A histidine marks this site. It closes a loop on the target's surface, and the strand that follows it offers both a main chain open to pairing and a run of greasy side chains. The target is the AraC family ligand binding domain-containing protein from unclassified Citrobacter, and the binder is a minibinder of 64 residues. All structures here are modelled, and every verdict on binding is a computational call, resting on how a structure prediction model scored the interface; nothing has been measured.

Target sequence: MRILRDSDFFLSEQHALCLFSMNHQLMEDVHGHDFDEIVIVRNGSGFHIINDAVRFICQGDFFLVTTNDTHSYISTNNLSVINVLVRKVRNFHFLQSIDTLAGLMLRKTSSAE

Starting binder: MPERRVISSEVVELEYDDMLRLIGELAQAAEGPINIRIEEIRDEDGEILYRLHVHFLDPEPQAI

This is the structural model for those sequences.
Amino acid sequence: MRILRDSDFFLSEQHALCLFSMNHQLMEDVHGHDFDEIVIVRNGSGFHIINDAVRFICQGDFFLVTTNDTHSYISTNNLSVINVLVRKVRNFHFLQSIDTLAGLMLRKTSSAE
Amino acid sequence: MPERRVISSEVVELEYDDMLRLIGELAQAAEGPINIRIEEIRDEDGEILYRLHVHFLDPEPQAI
């Protein structure tokens, strides 16, 4: 089982967050990470397996994958997500703002767009 | 990060709620990965602000 490392995503030890989008999420291999990950589903659908639990996910869903978790995606249909990677040791308080962050990232631009 | 290039960067100082709002906007608009360094600072009145160093990287996302 593969563990993804923060050194592959963060520029330095001092960077707290890494943000990026995946327009076609296809990670079927079970894996973990040495950082926390908040996933926000912008579009599409699929099944998310976290540890031994299977959940259907679709637009508007969000969830946390911690350093203690392993996960994968199966049977996806144009799954588009935003990934917010959080370096565990420096910015744990962002995990207390997950609902706020997800709401801001799921909101369609009404005034500017 | 020897193979990823920073294509631009910005520094801003914001209160906590404004910082979250910016992070949400960046995540929606970004074409490539964004790395953020955050420093907790105090202004002249002793209120807590967050200094964000935002680095925009080349758009080659990896599956995760």

The histidine is the target's His15. In the starting model it meets the binder's Asn35, Arg37 and His55. Beside it, binder residues Ile34 and Ile36 pair main chain to main chain with target residues Ala16, Leu17 and Leu19. The binder's helix lies against a second surface, built from target residues Phe94, Ser97, Thr100, Leu101 and Met105, while its C-terminal tail reaches Phe9, Phe20 and Phe35.

### Variant 1: L20M + R21H

As a result of L20M + R21H, predicted affinity holds. Both positions lie on the binder's helix. Leu20 packs against target residues Phe94, Ser97, Thr100 and Leu101, whereas Met20 keeps only Leu101. Residue 21 merely grazes Leu104 before and after. Methionine is still hydrophobic, which may be why the narrower contact costs nothing visible. The working design stays as it was.

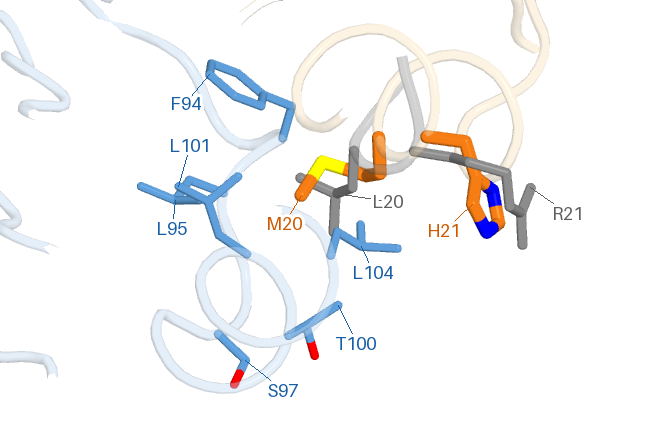
Close-up of L20M + R21H, with the old side chains in gray, the new ones in orange and target residues Phe94, Leu95, Ser97, Thr100, Leu101 and Leu104 in blue. The close-ups each come from a single predicted structure, whose polar contacts are dashed; the description keeps to bonds found in a majority of the models.

### Variant 2: M1G + R4L

The M1G + R4L variant shows better predicted binding. Both substitutions fall in the binder's N-terminal loop. Met1 only brushes target residues Ser7 and Asp8, and Gly1 has no lasting contact. Arg4 has no settled partner, but Leu4 packs against Asp8, Phe9, Phe10 and Leu11. A hydrophobic side chain probably suits this largely greasy patch better than a charged one, though the two changes are not tested apart. This variant becomes the working design.

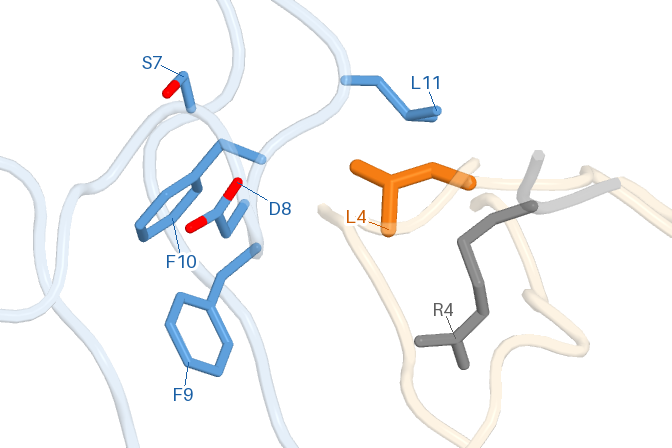
Close-up of R4L, with target residues Ser7, Asp8, Phe9, Phe10 and Leu11.

### Variant 3: P2K + I36A

Carrying P2K + I36A, the binder forms a predicted interaction with the target that is weaker than that of the working design. Residue 2, in the N-terminal loop, rests on the target's Asp8 as proline or as lysine. Residue 36, in the central strand, keeps its main-chain pairing with Ala16 and Leu17, but the shorter alanine reaches only Leu17 where isoleucine also covers Leu19. That lost hydrophobic cover is a plausible cause. The working design is retained.

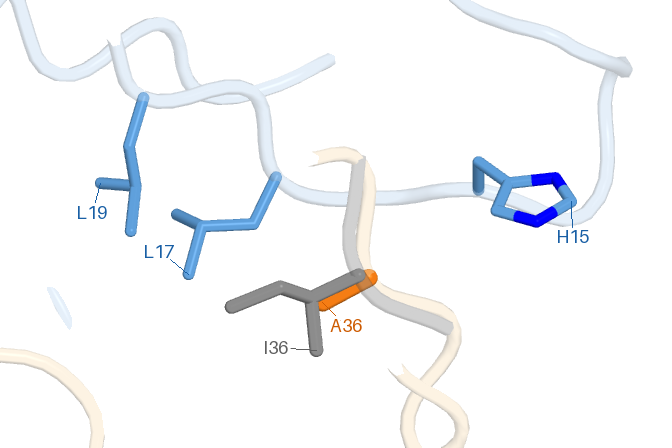
Close-up of I36A, with target residues His15, Leu17 and Leu19.

### Variant 4: R37I + I64V

R37I + I64V probably improves binding, by the model's prediction. Residue 37, on the binder's strand, packs against target residues Gln14 and His15 both before and after. At the C-terminal end, Val64 keeps Leu4, Phe9, Phe20 and Glu37 and its backbone hydrogen bond to Gln25, but gives up Asn83 and Leu85. The side chain of Gln28 also loses a hydrogen bond to the backbone of Arg107. Nothing in these contacts accounts for the gain. The variant is carried forward.

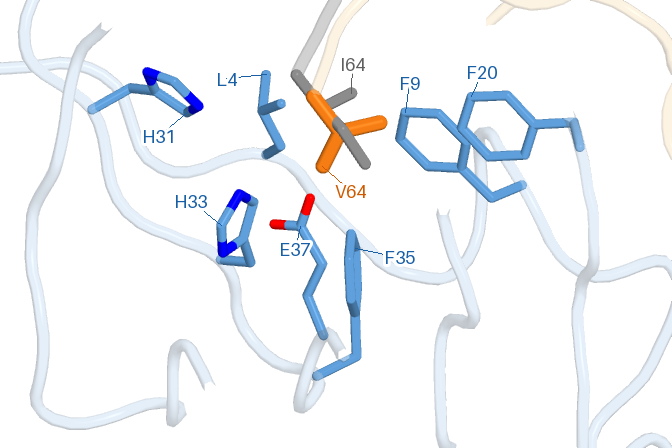
Close-up of I64V, with target residues Leu4, Phe9, Phe20, His31, His33, Phe35 and Glu37.

### Variant 5: L4N + I37H + Q62F

As a result of L4N + I37H + Q62F, predicted affinity decreases sharply. Asn4 holds none of the target contacts that Leu4 makes with Asp8, Phe9, Phe10 and Leu11. His37 still packs against Gln14 and His15 and adds a side-chain hydrogen bond to the backbone of Gln14. Phe62, in the tail, finds no steady partner, and neighbouring Pro61 loses Phe20 and Met22. Polar asparagine is likely a poor match for the aromatic patch, but three changes share the loss. The working design does not change.

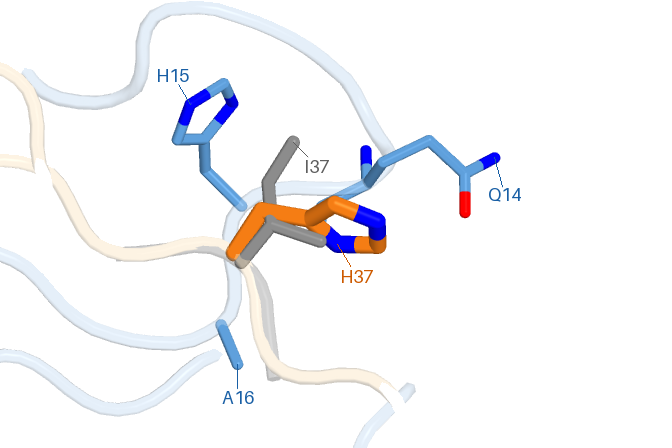
Close-up of I37H, with target residues Gln14, His15 and Ala16.

### Variant 6: L20G + I37L + L57R

The L20G + I37L + L57R variant shows much poorer predicted binding. On the helix, Leu20 packs against target residues Phe94, Thr100 and Leu101; Gly20 only skims Leu101, Leu104 and Met105. Leu37 keeps the contacts of Ile37. Arg57, on the last strand, still packs against Leu11 and gains a side-chain hydrogen bond to the backbone of Phe9. Meanwhile Leu4 loses Asp8, Phe9 and Phe10. Glycine has no side chain to cover the helical surface, a likely part of the problem, though not an isolated one. The working design stands.

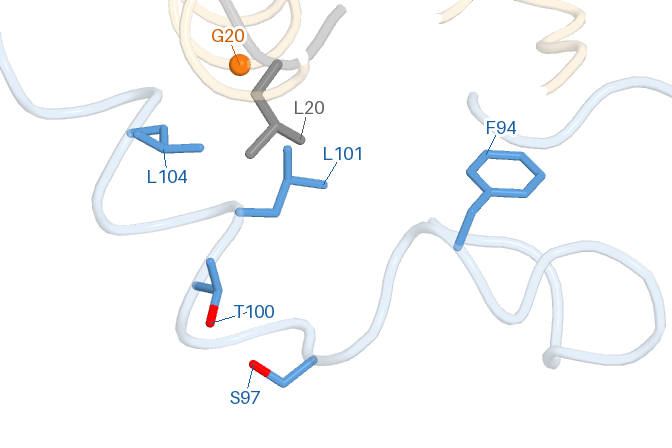
Close-up of L20G, with target residues Phe94, Ser97, Thr100, Leu101 and Leu104.

### Variant 7: V6Y + G24D + A63P

Carrying V6Y + G24D + A63P, the binder forms a predicted interaction with the target that matches that of the working design. Tyr6, on the first strand, packs against Leu11 as Val6 does. Asp24, on the helix, settles against Leu104 and Met105, which Gly24 scarcely reaches. Pro63, in the tail, trades Met27 for Met22. Against this, Met19 and Leu20 both lose Phe94, and Leu20 loses Leu101 too. Gains and losses may simply offset each other. The variant is not carried forward.

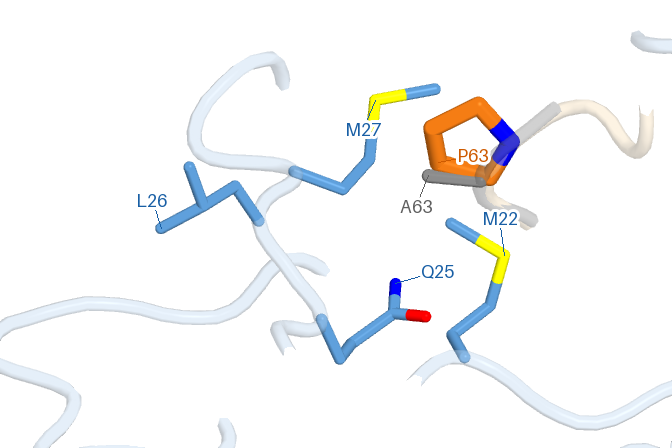
Close-up of A63P, with target residues Met22, Gln25, Leu26 and Met27.

### Variant 8: Q28V + I36V

Q28V + I36V probably makes no difference to binding, as predicted. Near the end of the helix, Gln28 packs against Met105, and its side chain hydrogen-bonds to the backbone of Leu104. Val28 gives up that bond but packs against Met105 and Lys108. Val36 keeps the main-chain pairing and covers Leu17 instead of Leu19, which the binder's Ile34 now covers. Valine remains hydrophobic, so the strand's greasy contact is probably preserved overall. The working design is kept.

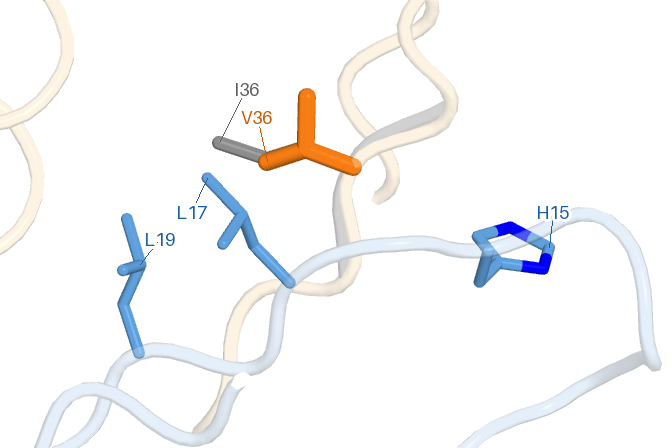
Close-up of I36V, with target residues His15, Leu17 and Leu19.

### Variant 9: P33I + N35S

As a result of P33I + N35S, predicted affinity decreases. Residue 33, just before the strand, packs against the target's Phe20 in either form. Asn35 uses its side chain to hydrogen-bond to the backbone of Phe9 and Leu11, and packs against Phe10, Leu11 and His15. Ser35 retains only His15, and Leu4 loses Asp8, Phe9 and Phe10. Serine's shorter side chain probably cannot replace asparagine's reach. New hydrogen bonds from Tyr16 and Gln28 do not rescue the prediction. The working design remains.

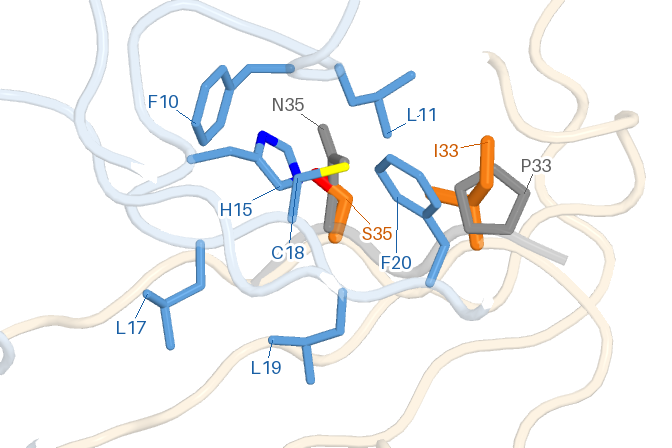
Close-up of N35S + P33I, with target residues Phe10, Leu11, His15, Leu17, Cys18, Leu19 and Phe20.

### Variant 10: I23L + Q28S

The I23L + Q28S variant shows unchanged predicted binding. In mid-helix, Ile23 packs against Leu17, Leu19, Phe94 and Leu101; Leu23 keeps Leu17 and Leu101. Ser28 loses the hydrogen bond to the backbone of Leu104 and only grazes Met105 and Lys108. Tyr16 gains a side-chain hydrogen bond to the backbone of His93, which may compensate in part. The working design continues.

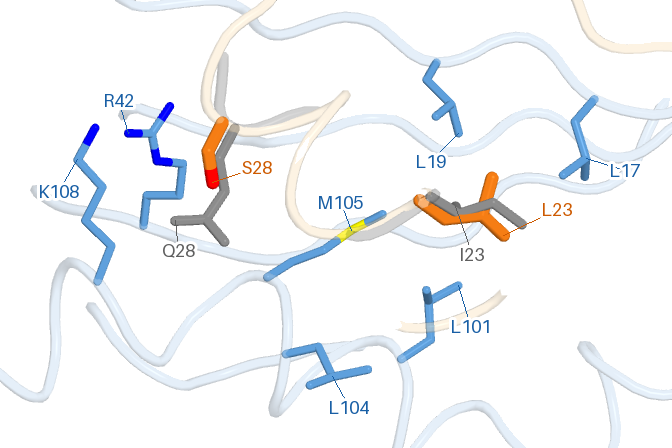
Close-up of I23L + Q28S, with target residues Leu17, Leu19, Arg42, Leu101, Leu104, Met105 and Lys108.

### Variant 11: M19A + Q28D + A63P

Carrying M19A + Q28D + A63P, the binder forms a predicted interaction with the target equal to that of the working design. Ala19, on the helix, still packs against Phe94. Asp28 exchanges Gln28's contacts with Leu104 and Met105 for a salt bridge to Arg42 and packing against Lys108. Pro63 stays on Met27. Opposite charges make Asp28 a reasonable partner for Arg42, and this may balance what is lost. The working design is unaltered.

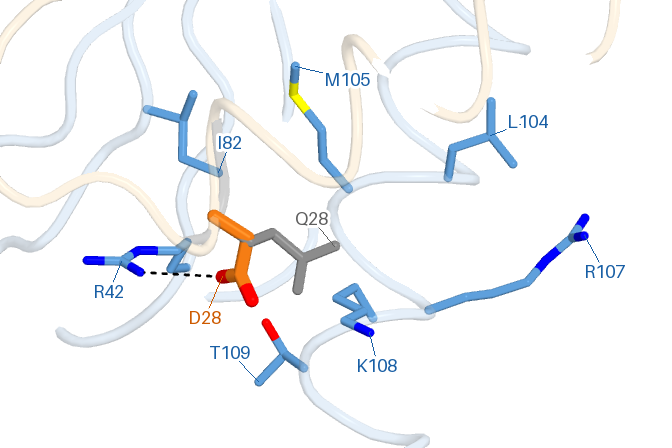
Close-up of Q28D, with target residues Arg42, Ile82, Leu104, Met105, Arg107, Lys108 and Thr109.

### Variant 12: I23H + I38M

I23H + I38M probably impairs binding, and the predicted drop is large. His23 keeps only Leu17 of the four target residues that Ile23 covers, losing Leu19, Phe94 and Leu101. On the strand, Met38 holds Phe92 and Phe94 but lets go of Leu17. Histidine is more polar than isoleucine and likely fits poorly among these greasy side chains, although the share owed to I38M is unknown. The working design stays in place.

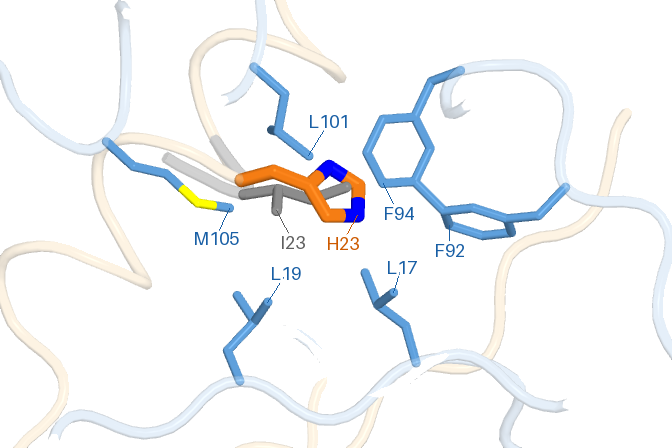
Close-up of I23H, with target residues Leu17, Leu19, Phe92, Phe94, Leu101 and Met105.

### Variant 13: G32Y + I36V + A63P

As a result of G32Y + I36V + A63P, predicted affinity increases. Tyr32, in the loop before the strand, only grazes Leu19 and Phe20. Val36 keeps its main-chain pairing and packs against Leu17 rather than Leu19, while the binder's Leu26 takes up Leu19. Pro63 moves from Met27 to Met22. Gln28 exchanges its side-chain hydrogen bond to Leu104's backbone for a backbone hydrogen bond to Arg42, and packs against Ile82. The contacts do not show which substitution matters most. This variant becomes the working design.

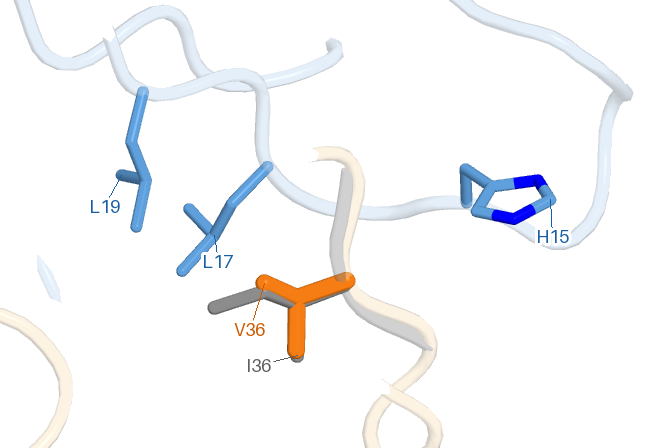
Close-up of I36V, with target residues His15, Leu17 and Leu19.

### Variant 14: V6A + I23L + A27I

The V6A + I23L + A27I variant shows poorer predicted binding. Ala6 scarcely reaches Leu11, against which Val6 packs. Leu23 keeps Leu19 and Phe94 but loses Leu17 and Leu101. Ile27, on the helix, adds Phe20 and Ile82, yet the backbone hydrogen bond from residue 27 to Ser21 disappears, as does that from Gln28 to Arg42. The extra bulk at 27 may disturb this edge, but the three effects cannot be separated. The working design holds its place.

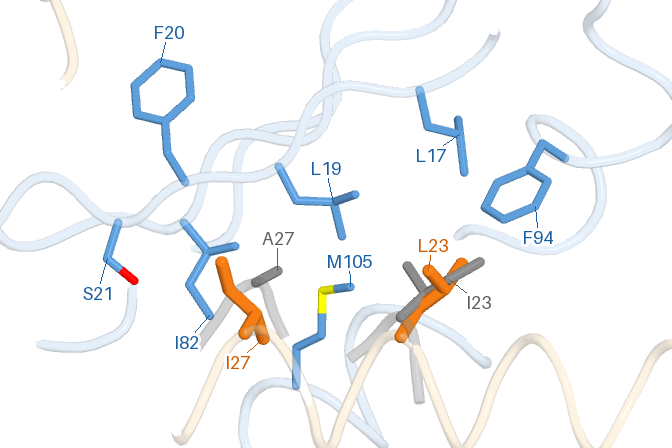
Close-up of A27I + I23L, with target residues Leu17, Leu19, Phe20, Ser21, Ile82, Phe94 and Met105.

### Variant 15: L20Y + V36H + I37Q

Carrying L20Y + V36H + I37Q, the binder forms a predicted interaction with the target that is far weaker than that of the working design. The whole binder shifts. Tyr20 leaves Phe94, Ser97 and Thr100 for Leu101 and Leu104. His36 no longer packs against Leu17, and its main chain pairs with Leu19 instead of Ala16 and Leu17. Gln37 hydrogen-bonds through its side chain to the backbone of Phe9 and Leu11, a role Asn35 normally fills. Two polar side chains replacing hydrophobic ones on the strand probably favor this displacement. The working design is unchanged.

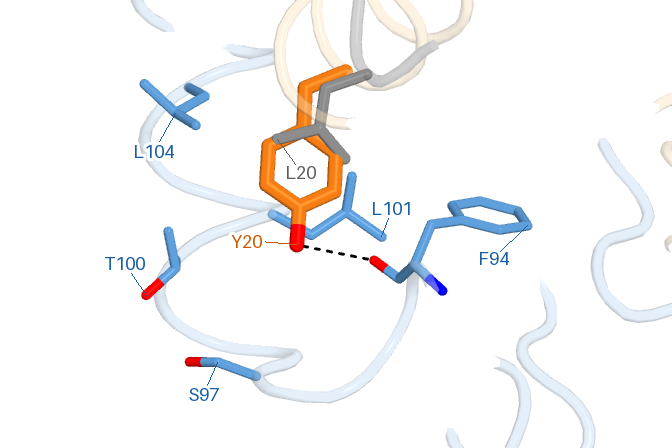
Close-up of L20Y, with target residues Phe94, Ser97, Thr100, Leu101 and Leu104.

### Variant 16: V6F + R21H + H55Y

V6F + R21H + H55Y probably makes no difference to predicted binding. Phe6 touches Leu11 only lightly, and His21 packs against Leu104 as Arg21 does. On the last strand, Tyr55 still packs against Leu11 and His15 but loses His55's hydrogen bond to His15. Its aromatic ring may preserve enough of the contact. The working design is again retained.

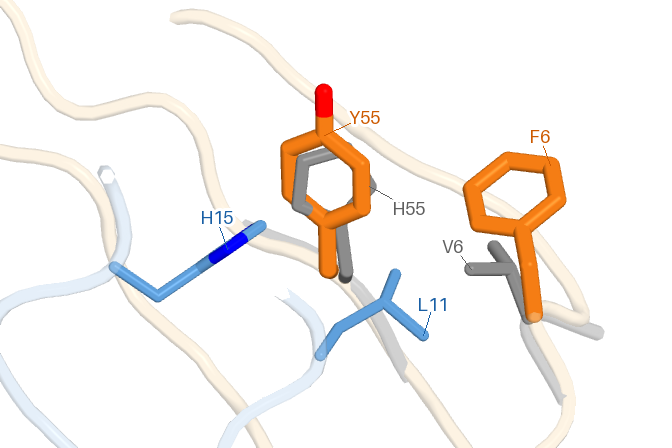
Close-up of H55Y + V6F, with target residues Leu11 and His15.

### The final design

The best design overall is the one that came from G32Y + I36V + A63P, built on the earlier M1G + R4L and R37I + I64V. Its predicted binding is far better than the starting binder's, and the model is confident of the interface.

Final binder: GPELRVISSEVVELEYDDMLRLIGELAQAAEYPINVIIEEIRDEDGEILYRLHVHFLDPEPQPV

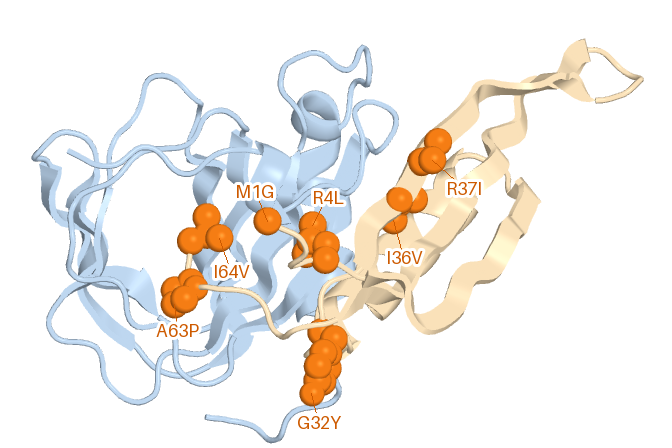
The whole final complex, with the target in pale blue, the binder in pale orange and the side chains that differ from the start as orange spheres.

### What this target wants from a binder

The predictions favor a hydrophobic strand paired with the target's Ala16 to Leu19. At binder position 36, isoleucine and valine both serve; alanine accompanies a loss, and histidine a large one. Asparagine at 35 looks valuable for its side-chain hydrogen bonds to the backbone of Phe9 and Leu11. Isoleucine at 37 is the safest choice over Gln14 and His15, since histidine, leucine and glutamine there all appear in much weaker variants, though never alone.

On the helix, position 20 wants a flexible hydrophobic side chain: leucine or methionine, rather than glycine or tyrosine. Position 23 favors isoleucine facing Leu17, Leu19, Phe94 and Leu101; leucine gives mixed results, and histidine comes with a large loss. Small alanine at 27 seems preferable to isoleucine. Position 28 is forgiving, accepting valine, serine or aspartate without predicted cost.

At the edges, leucine at 4 suits Phe9 and Phe10, while valine at 64 sits well among the tail's hydrophobic contacts. Position 6 tolerates aromatic residues, and 55 accepts tyrosine for histidine. Above all, the predictions advise against placing polar residues, or none of the needed bulk, where the binder covers the target's greasy surfaces. Most of these substitutions were tested in company, so each lesson is a preference, not a rule.